# A Helical Minibinder at the Surface of an HNH Endonuclease Motif Protein

An arginine stood out on one helix of the site, offering a partner both a charged tip for salt bridges and a long hydrocarbon stem for packing. Around it lay polar loops, a valine and proline ridge, and a helix bearing a lysine. This surface belonged to the target, an HNH endonuclease signature motif containing protein from Enterobacteriaceae.

Target sequence: MILPPEQPNTIINPVETLVNSVANAPSYAPALSESIEQALFADRIVRTRTNQNDFKERVAANFGYRCAITNSGEALEAAHIEPVGTGNNNTSNGLLMLACLHRLFDADLMAINPDLLTVHFKPDCTYFAKSILEGKKINAHSVPLNKSGLLERWLRFDV

The binder was a 63-residue miniprotein that met the site with two helices.

Starting sequence: SARMIRMYEILIAENEGQLRQVEALLRQPGLSGALRAFYEIARDEFRQGIAQRRAELEALRRQ

Backbone model:
Amino acid sequence: MILPPEQPNTIINPVETLVNSVANAPSYAPALSESIEQALFADRIVRTRTNQNDFKERVAANFGYRCAITNSGEALEAAHIEPVGTGNNNTSNGLLMLACLHRLFDADLMAINPDLLTVHFKPDCTYFAKSILEGKKINAHSVPLNKSGLLERWLRFDV
Amino acid sequence: SARMIRMYEILIAENEGQLRQVEALLRQPGLSGALRAFYEIARDEFRQGIAQRRAELEALRRQ
């Protein structure tokens, strides 16, 4: 998701930024610097463009390859906002989610407020972490989401 | 019906606003080639979706 926001001097030169990070930290940098992470993320985006019908990869790129809700990096699926049968495979129609949350979303036990982009759970949902996640804003994403699809789900959810 | 026509008009306006957001991202200075390609795909997706909804709206108006 988090395609890094464009910053002044954002990634002037990925190689130069990497060198500066290593030179200022005598030990190897165990976490990739922001510029290195941006370069690796950009490489994934280029491969996604090469495979432009790959819905999962485009959605993952829009959320920085992390769950839109928990920021976890494992067991991720690209959920369709408008169901897959509608044929909408646009980037805007996807949310990157933990598989368990994807199933809750498809079952209308979890929904996202289309205006606030906050996560909400049905009162009778038994998901163990719902109290921690309730009302949390989904993670940043630069390509806007399918608001009409989110609204349609919200109307079924918030009865 | 008039209600469906108004709904399509609202949805198209929302999509046009979203398209403008992506177009603004594409105009940023220093945009990397990878980010540019990603935003160009998204721009084209919004353009195609708007065109399809406009065609559907025109069909509704002719009923």

Every structure described here was computed, and every judgment of binding was drawn from those models without any measurement. In each round, a script made one or more swaps in the best design so far, called the reference.

## Helix 2 and the polar loop

Round 1 tried R6E, I10W, E45D and G49D together, and predicted binding rose. Binder E45 had formed a salt bridge with target R58, hydrogen-bonded to T91 and rested against N90. The shorter D45 kept only the N90 contact. However, the binder's new D49 hydrogen-bonded to N90 and its W10 reached target S148, both from previously unengaged positions. Position 6 stayed out of contact.

The binder also shifted, bringing its I41 against R58. The new contacts may have outweighed the lost ones, although no single swap could be credited. All four were carried forward.

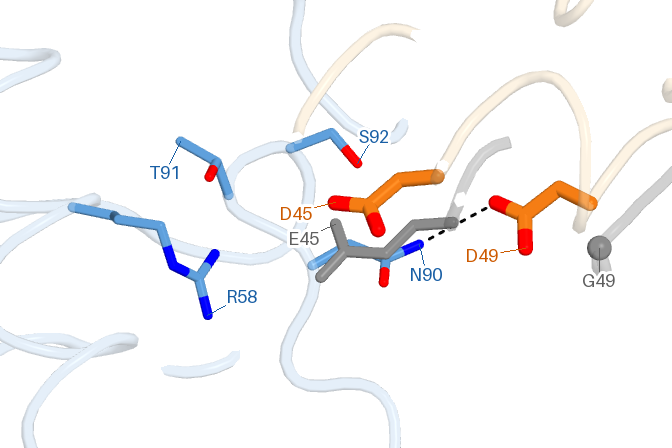
E45D and G49D near target R58, N90, T91 and S92, with old side chains gray, new ones orange and target residues blue. Each close-up shows one of several predicted models, with close polar atoms joined by dashes; the text follows the consensus of the predictions, so the two can differ.

## The pocket beside the arginine

Within the binder, the F38Y swap of round 2 sharply decreased predicted affinity. F38, on helix 2, had nestled among target R58, A61, N62, T91 and V143. Tyrosine hydrogen-bonded to the backbone of R58 and N62 but retained packing only with R58 and V143. As the binder moved, its E14 lost packing against target K147, and its I41 against R58. Accommodating the hydroxyl apparently cost more than the hydrogen bonds returned.

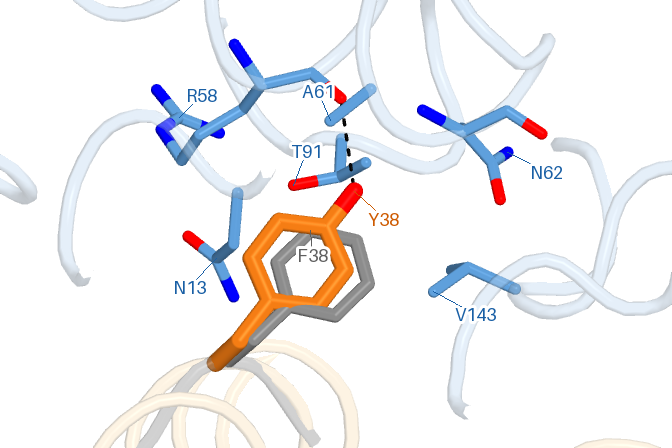
F38Y among target R58, A61, N62, T91 and V143, with the old binder overlaid on the new pose.

In round 3, W10S, F38Y, I41T and F46L were predicted to impair binding severely. The original side chains had covered target S148, the pocket, R58, and the S92 and P144 pair, respectively. The variant could not be placed reliably, so its contacts were unknown. Shrinking three side chains while adding a hydroxyl to the fourth plausibly removed too much nonpolar packing.

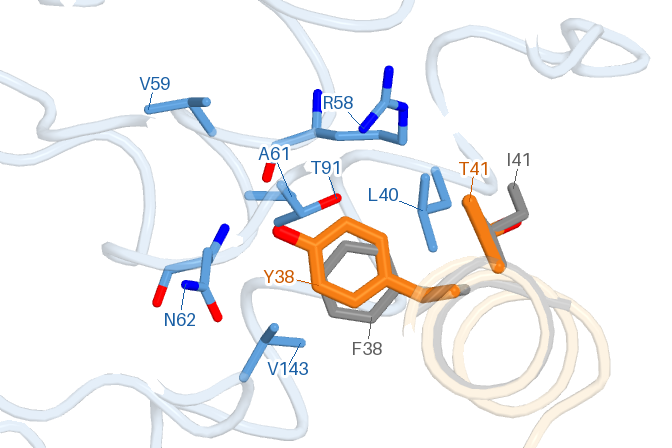
F38Y and I41T on the earlier pose, near target R58, A61, N62 and V143.

## The proline ridge and the arginine stem

As modelled, Q21E in round 4 was a large loss for binding. Q21, on binder helix 1, had lain against target P144, and the glutamate variant found no dependable docking position. The two side chains are nearly the same size, which suggested that a charge was unwelcome beside the nonpolar proline ring.

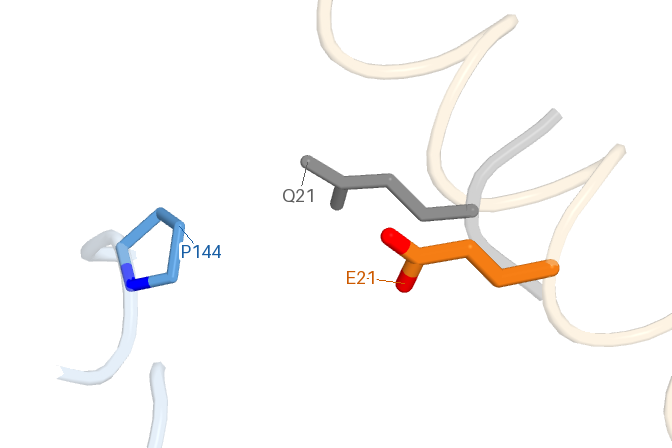
Q21E beside target P144.

The computed verdict on I41T, in round 5, was a steep loss in affinity. Binder I41 had leaned on target R58, whereas threonine only grazed it, and the binder shifted. Both residues branch at the first side-chain carbon, so the likely deficit was the reach and hydrophobic surface that isoleucine could offer an arginine stem.

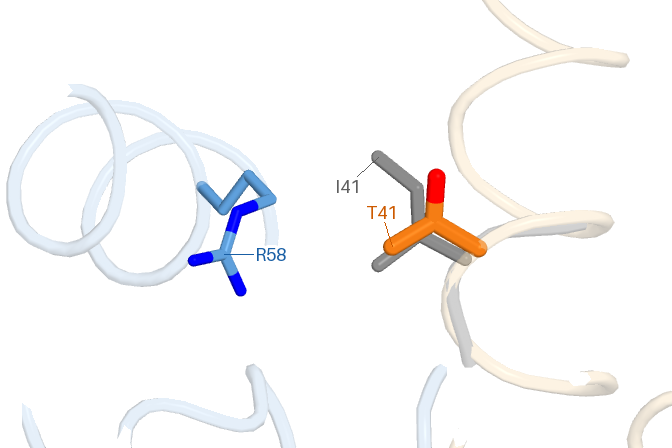
I41T beside target R58, with the old binder overlaid on the new pose.

Round 6 tried Q18E, Q21V, Y39L and D49N, and modelled binding dropped heavily. Both binder glutamines had touched target P144, with Q18 also hydrogen-bonding to the L145 backbone. Binder Y39 and D49 had hydrogen-bonded to target S142 and N90, respectively. No trustworthy complex emerged. Leucine lacks the tyrosine hydroxyl and glutamate lacks the amide donor of glutamine, so lost hydrogen bonds may have contributed.

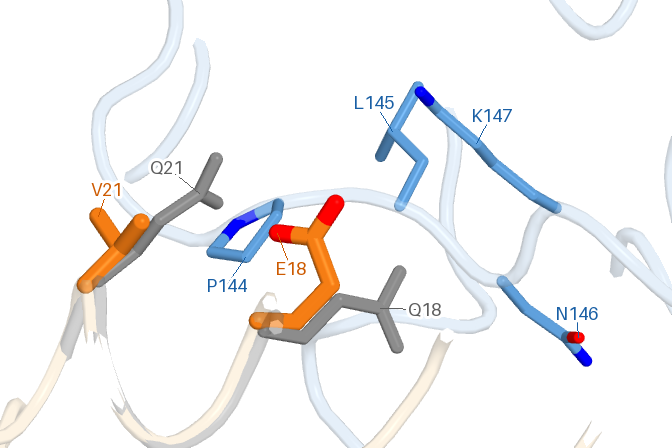
Q18E and Q21V on the earlier pose, near target P144, L145, N146 and K147.

The Q21L, V22L, L25F and A34F swaps of round 7 greatly decreased the binder's expected affinity. On helix 1, Q21 had met target P144, V22 had brushed it, and L25 had rested on S142. On helix 2, A34 had contacted target L40. The variant's placement was uncertain, but the added hydrophobic bulk may have crowded surfaces that already fitted.

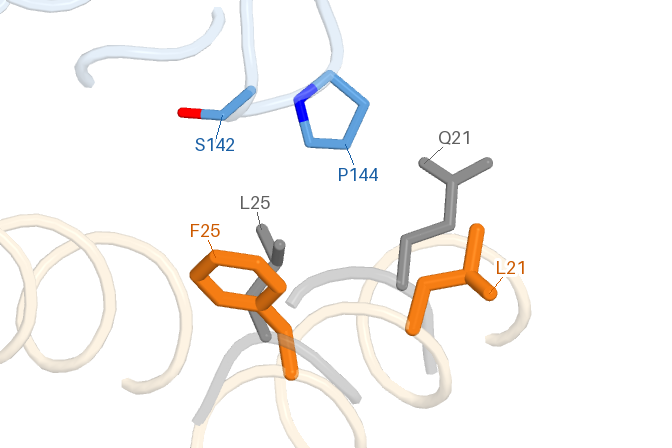
L25F and Q21L on the earlier pose, near target S142 and P144.

## The lysine and the flanks of the ridge

E14N, in round 8, was predicted to weaken binding greatly. E14, on binder helix 1, had lain along target K147 and formed a salt bridge with it. Asparagine is shorter and neutral, and with it the binder had no well-defined position. The charge pair therefore seemed to help anchor this helix.

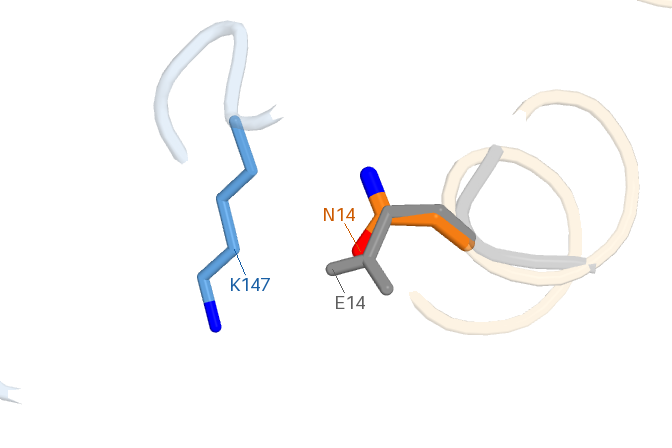
E14N on the earlier pose, beside target K147.

By the model's account, F46Y in round 9 was a major loss for binding. F46, on binder helix 2, had spanned target S92 and P144. One added hydroxyl left no convincing bound arrangement, perhaps because it lacked room or a partner to replace the water it would shed on burial.

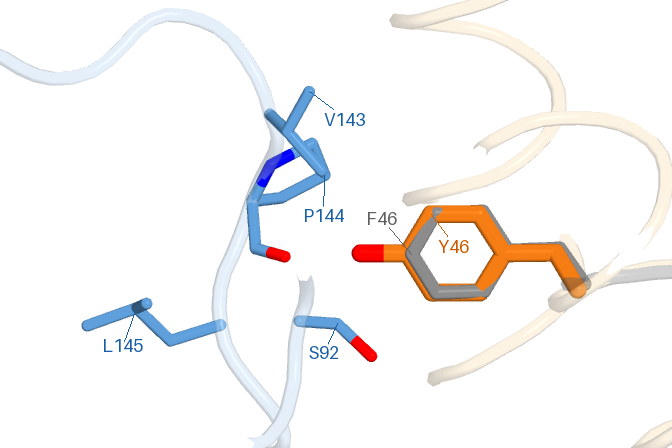
F46Y on the earlier pose, near target S92, V143, P144 and L145.

For E14P, V22W, L35H and I41K in round 10, the prediction was much lower affinity. Binder E14 had paired with target K147, V22 had skimmed P144 and I41 had pressed on R58, while L35 had no regular partner. The new contacts could not be established. Proline could have disrupted helix 1 as well as removing the salt bridge, and lysine could have repelled R58, but the effects were inseparable.

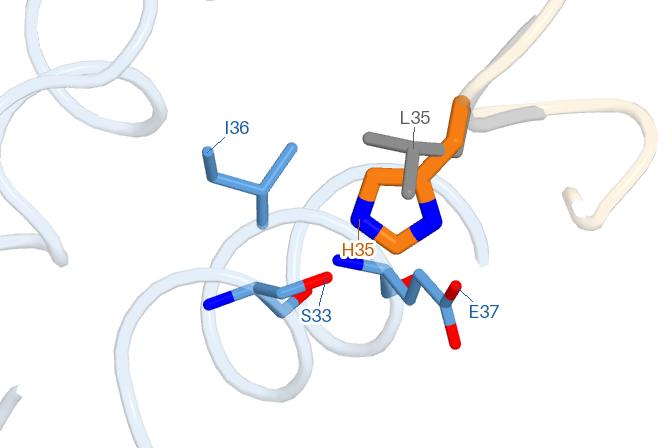
L35H on the earlier pose, near target S33, I36 and E37.

## The connecting loop and helix 2

Round 11 tried S32N, and computed binding rose. Neither serine nor asparagine, in the loop between the binder's helices, made lasting contact with the target. The binder nevertheless shifted, so that its M4 met target A39 and its M7 met A39 and L40. Asparagine may have favored a different turn geometry, although local contacts did not explain the gain. The swap joined the reference.

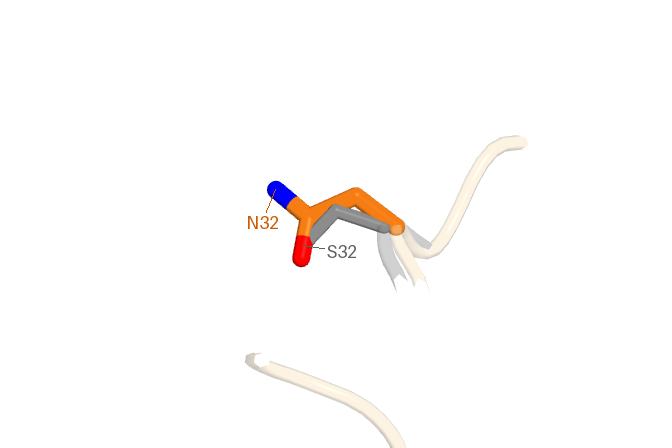
S32N, with the old binder overlaid on the new pose and no target residue near enough to draw.

In round 12, the D45E reversal strongly decreased the binder's predicted affinity. Aspartate had simply touched target N90. Glutamate kept that contact and recovered the R58 salt bridge and T91 hydrogen bonds. Yet the binder moved, and its Q52 lost packing against target R47 and a hydrogen bond to T48. Richer local chemistry seemed to come at the expense of the fit farther along helix 2.

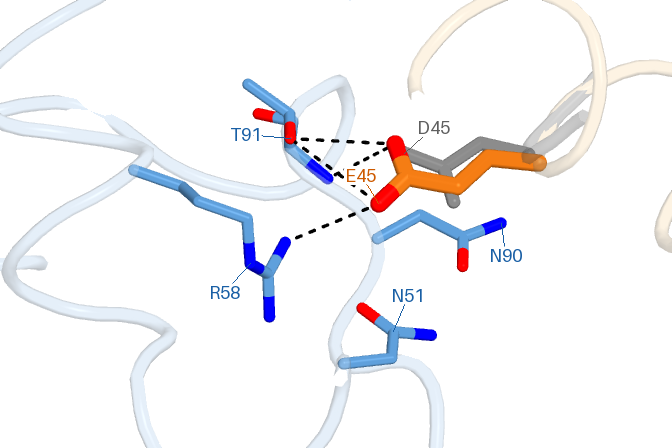
D45E near target N51, R58, N90 and T91, with the old binder overlaid on the new pose.

## The start of helix 1 and the central face

R3I, in round 13, was expected to impair binding substantially. Binder R3 had made only glancing contact with target L32 and S35, and the isoleucine variant could not be docked with confidence. Such slight contacts did not account for so large an effect.

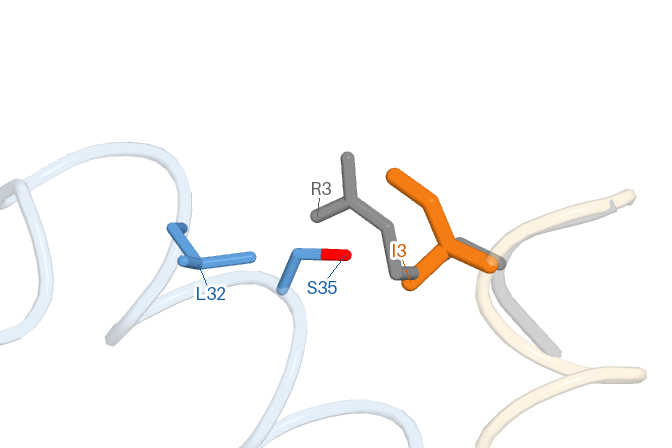
R3I on the earlier pose, near target L32 and S35.

In the models, the L11F, F38Y, Y39H and I41V swaps of round 14 were a heavy loss for binding. Binder L11 had sat against target D43 and S148, F38 in the pocket, Y39 on S142 and V143, and I41 on R58. No reliable arrangement was found. F38Y had already fared poorly alone, but the other swaps also reshaped contacting side chains and may have shared responsibility.

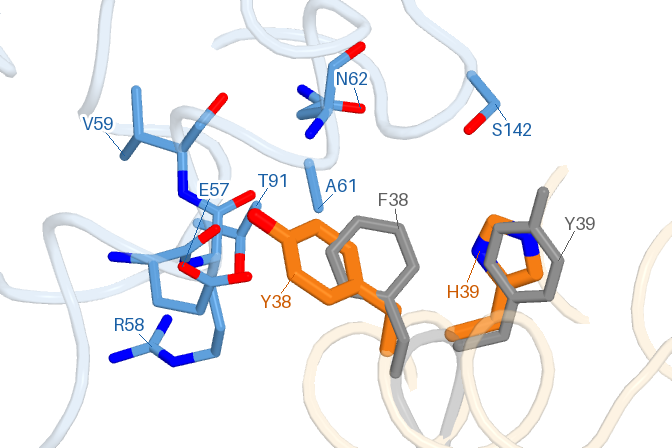
F38Y and Y39H on the earlier pose, near target R58, A61, N62, T91 and S142.

The reading for R3E, I5V, W10L and D45E in round 15 was a loss in predicted affinity. Binder position 3 gave up its faint contacts, position 5 remained unengaged, and leucine lost the tryptophan's packing against target K147 and L151. Binder E45 again engaged target R58, N90 and T91.

The accompanying shift took binder Y39 off target V143 and I41 off R58, and broke a hydrogen bond from binder Q52 to target T48. The decline was milder than with D45E alone, for reasons the contacts left unclear.

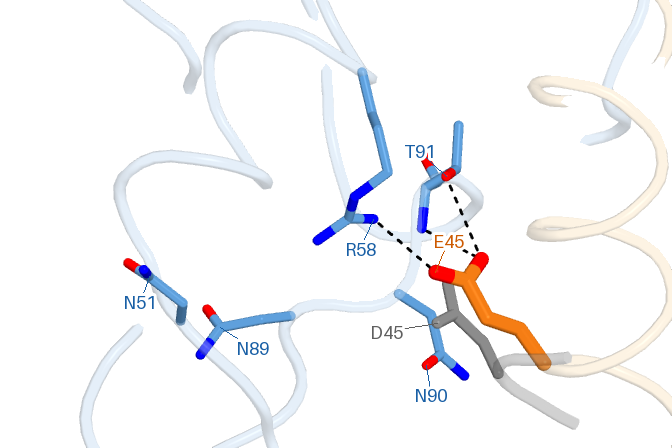
D45E near target N51, R58, N89, N90 and T91.

Round 16 tried A37R, and predicted binding fell steeply. A37, on binder helix 2, had no persistent target contact in the reference, and the variant's position was unresolved. In the starting design this alanine had touched target R49, so crowding or charge repulsion was possible, though neither was demonstrated.

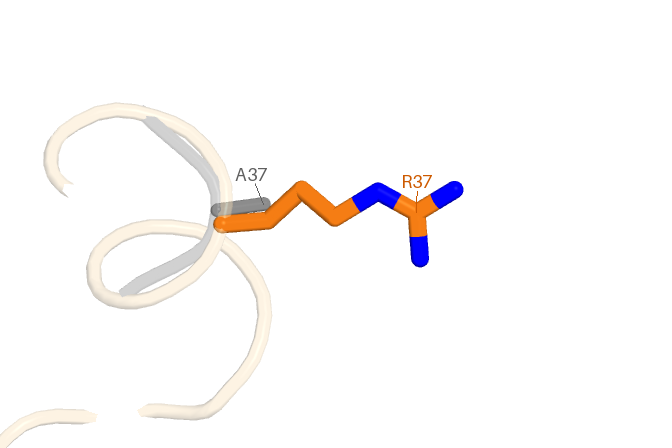
A37R on the earlier pose, with no target residue near enough to draw.

## The aspartate patch and its surroundings

Within binder helix 1, the Y8L swap of round 17 greatly decreased modelled affinity. Y8 had rested against target D43. Leucine made no sustained contact, and the binder adopted a different pose altogether. The broad ring, with its polar tip, may have helped orient the helix against this charged patch.

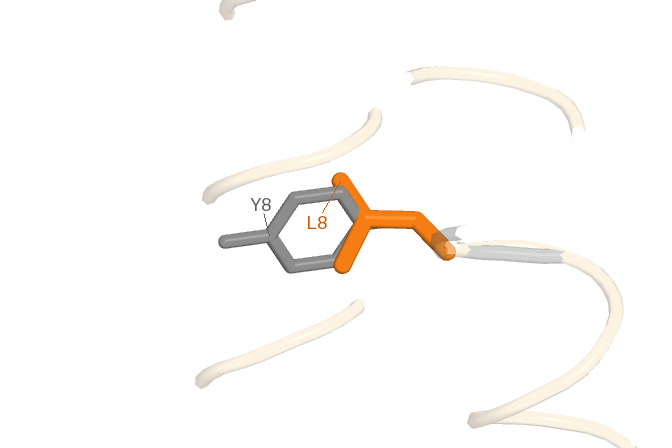
Y8L, with the old binder overlaid on the new pose and no target residue near enough to draw.

In round 18, V22M, I41M, F46M and R53A were predicted to damage binding severely. Binder V22 had lightly touched target P144, I41 had met R58, and F46 had covered S92, V143 and P144. Binder R53 had formed a salt bridge with target D43 while lying against the like-charged R47. The variant had no credible placement. Flexible methionines may have substituted poorly for more rigid shapes, and alanine could not preserve the salt bridge, even if it relieved some repulsion.

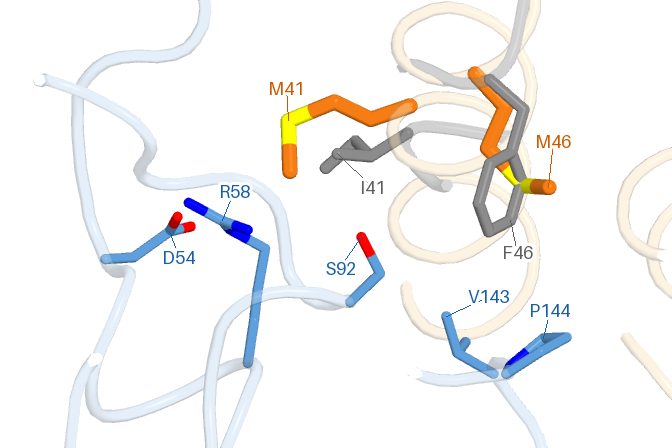
I41M and F46M on the earlier pose, near target R58, S92, V143 and P144.

As computed, Y8L, Q18N, F46Y and Q48K in round 19 amounted to a large loss for binding. Binder Y8 had contacted target D43, Q18 and F46 had flanked the ridge, and Q48 had hydrogen-bonded to target T50 and the T48 backbone. The new geometry remained uncertain. Since Y8L and F46Y had each fared poorly alone, the round revealed little about either glutamine.

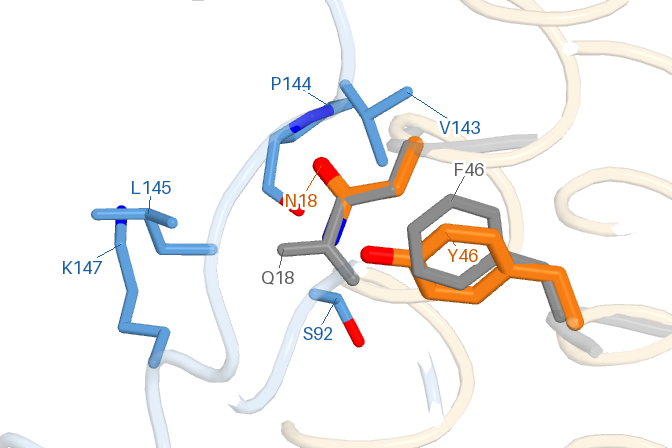
F46Y and Q18N on the earlier pose, near target S92, V143, P144, L145 and K147.

## The assembled interface

The best design was the reference from round 11, carrying R6E, I10W, S32N, E45D and G49D. Its predicted binding was far better than that of the starting design, and its interface was modelled with confidence.

Final sequence: SARMIEMYEWLIAENEGQLRQVEALLRQPGLNGALRAFYEIARDDFRQDIAQRRAELEALRRQ

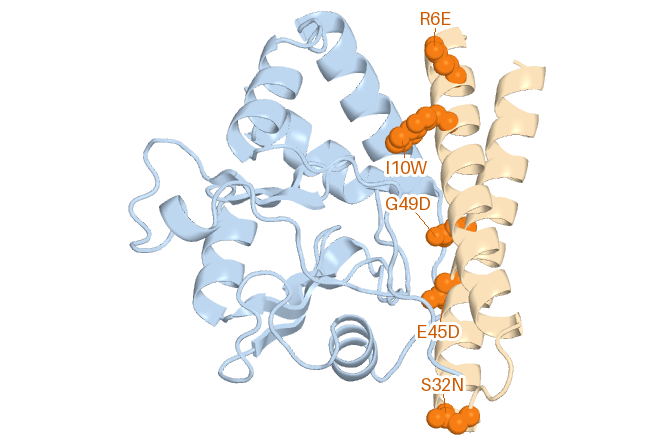
The whole final complex, with the target pale blue, the binder pale orange and side chains that differ from the start as orange spheres.

The predictions favored a hydrophobic center on binder helix 2: phenylalanine at 38 in the pocket beside target R58, isoleucine at 41 against that arginine, and phenylalanine at 46 over target S92, V143 and P144. On helix 1, they favored tyrosine at 8 against target D43, glutamate at 14 paired with K147, and neutral glutamine at 21 beside P144. They also preferred the short aspartate at binder position 45 and, for less evident reasons, arginine at 3, asparagine at 32 and alanine at 37.

Other contacts belonged to the favored design without being tested singly. Binder M4, M7 and W10 extended the packing of helix 1, Q18 and Y39 hydrogen-bonded along the ridge, and Q48, D49, Q52 and R53 formed a polar network with target D43, R47, T48, T50 and N90.

The predictions disfavored hydroxyls on the two central phenylalanines, a negative charge at binder position 21, a smaller polar residue at 41, and removal of the acid facing target K147. They also disfavored reaching for target R58 with glutamate at 45, where a new salt bridge came with lost contacts elsewhere.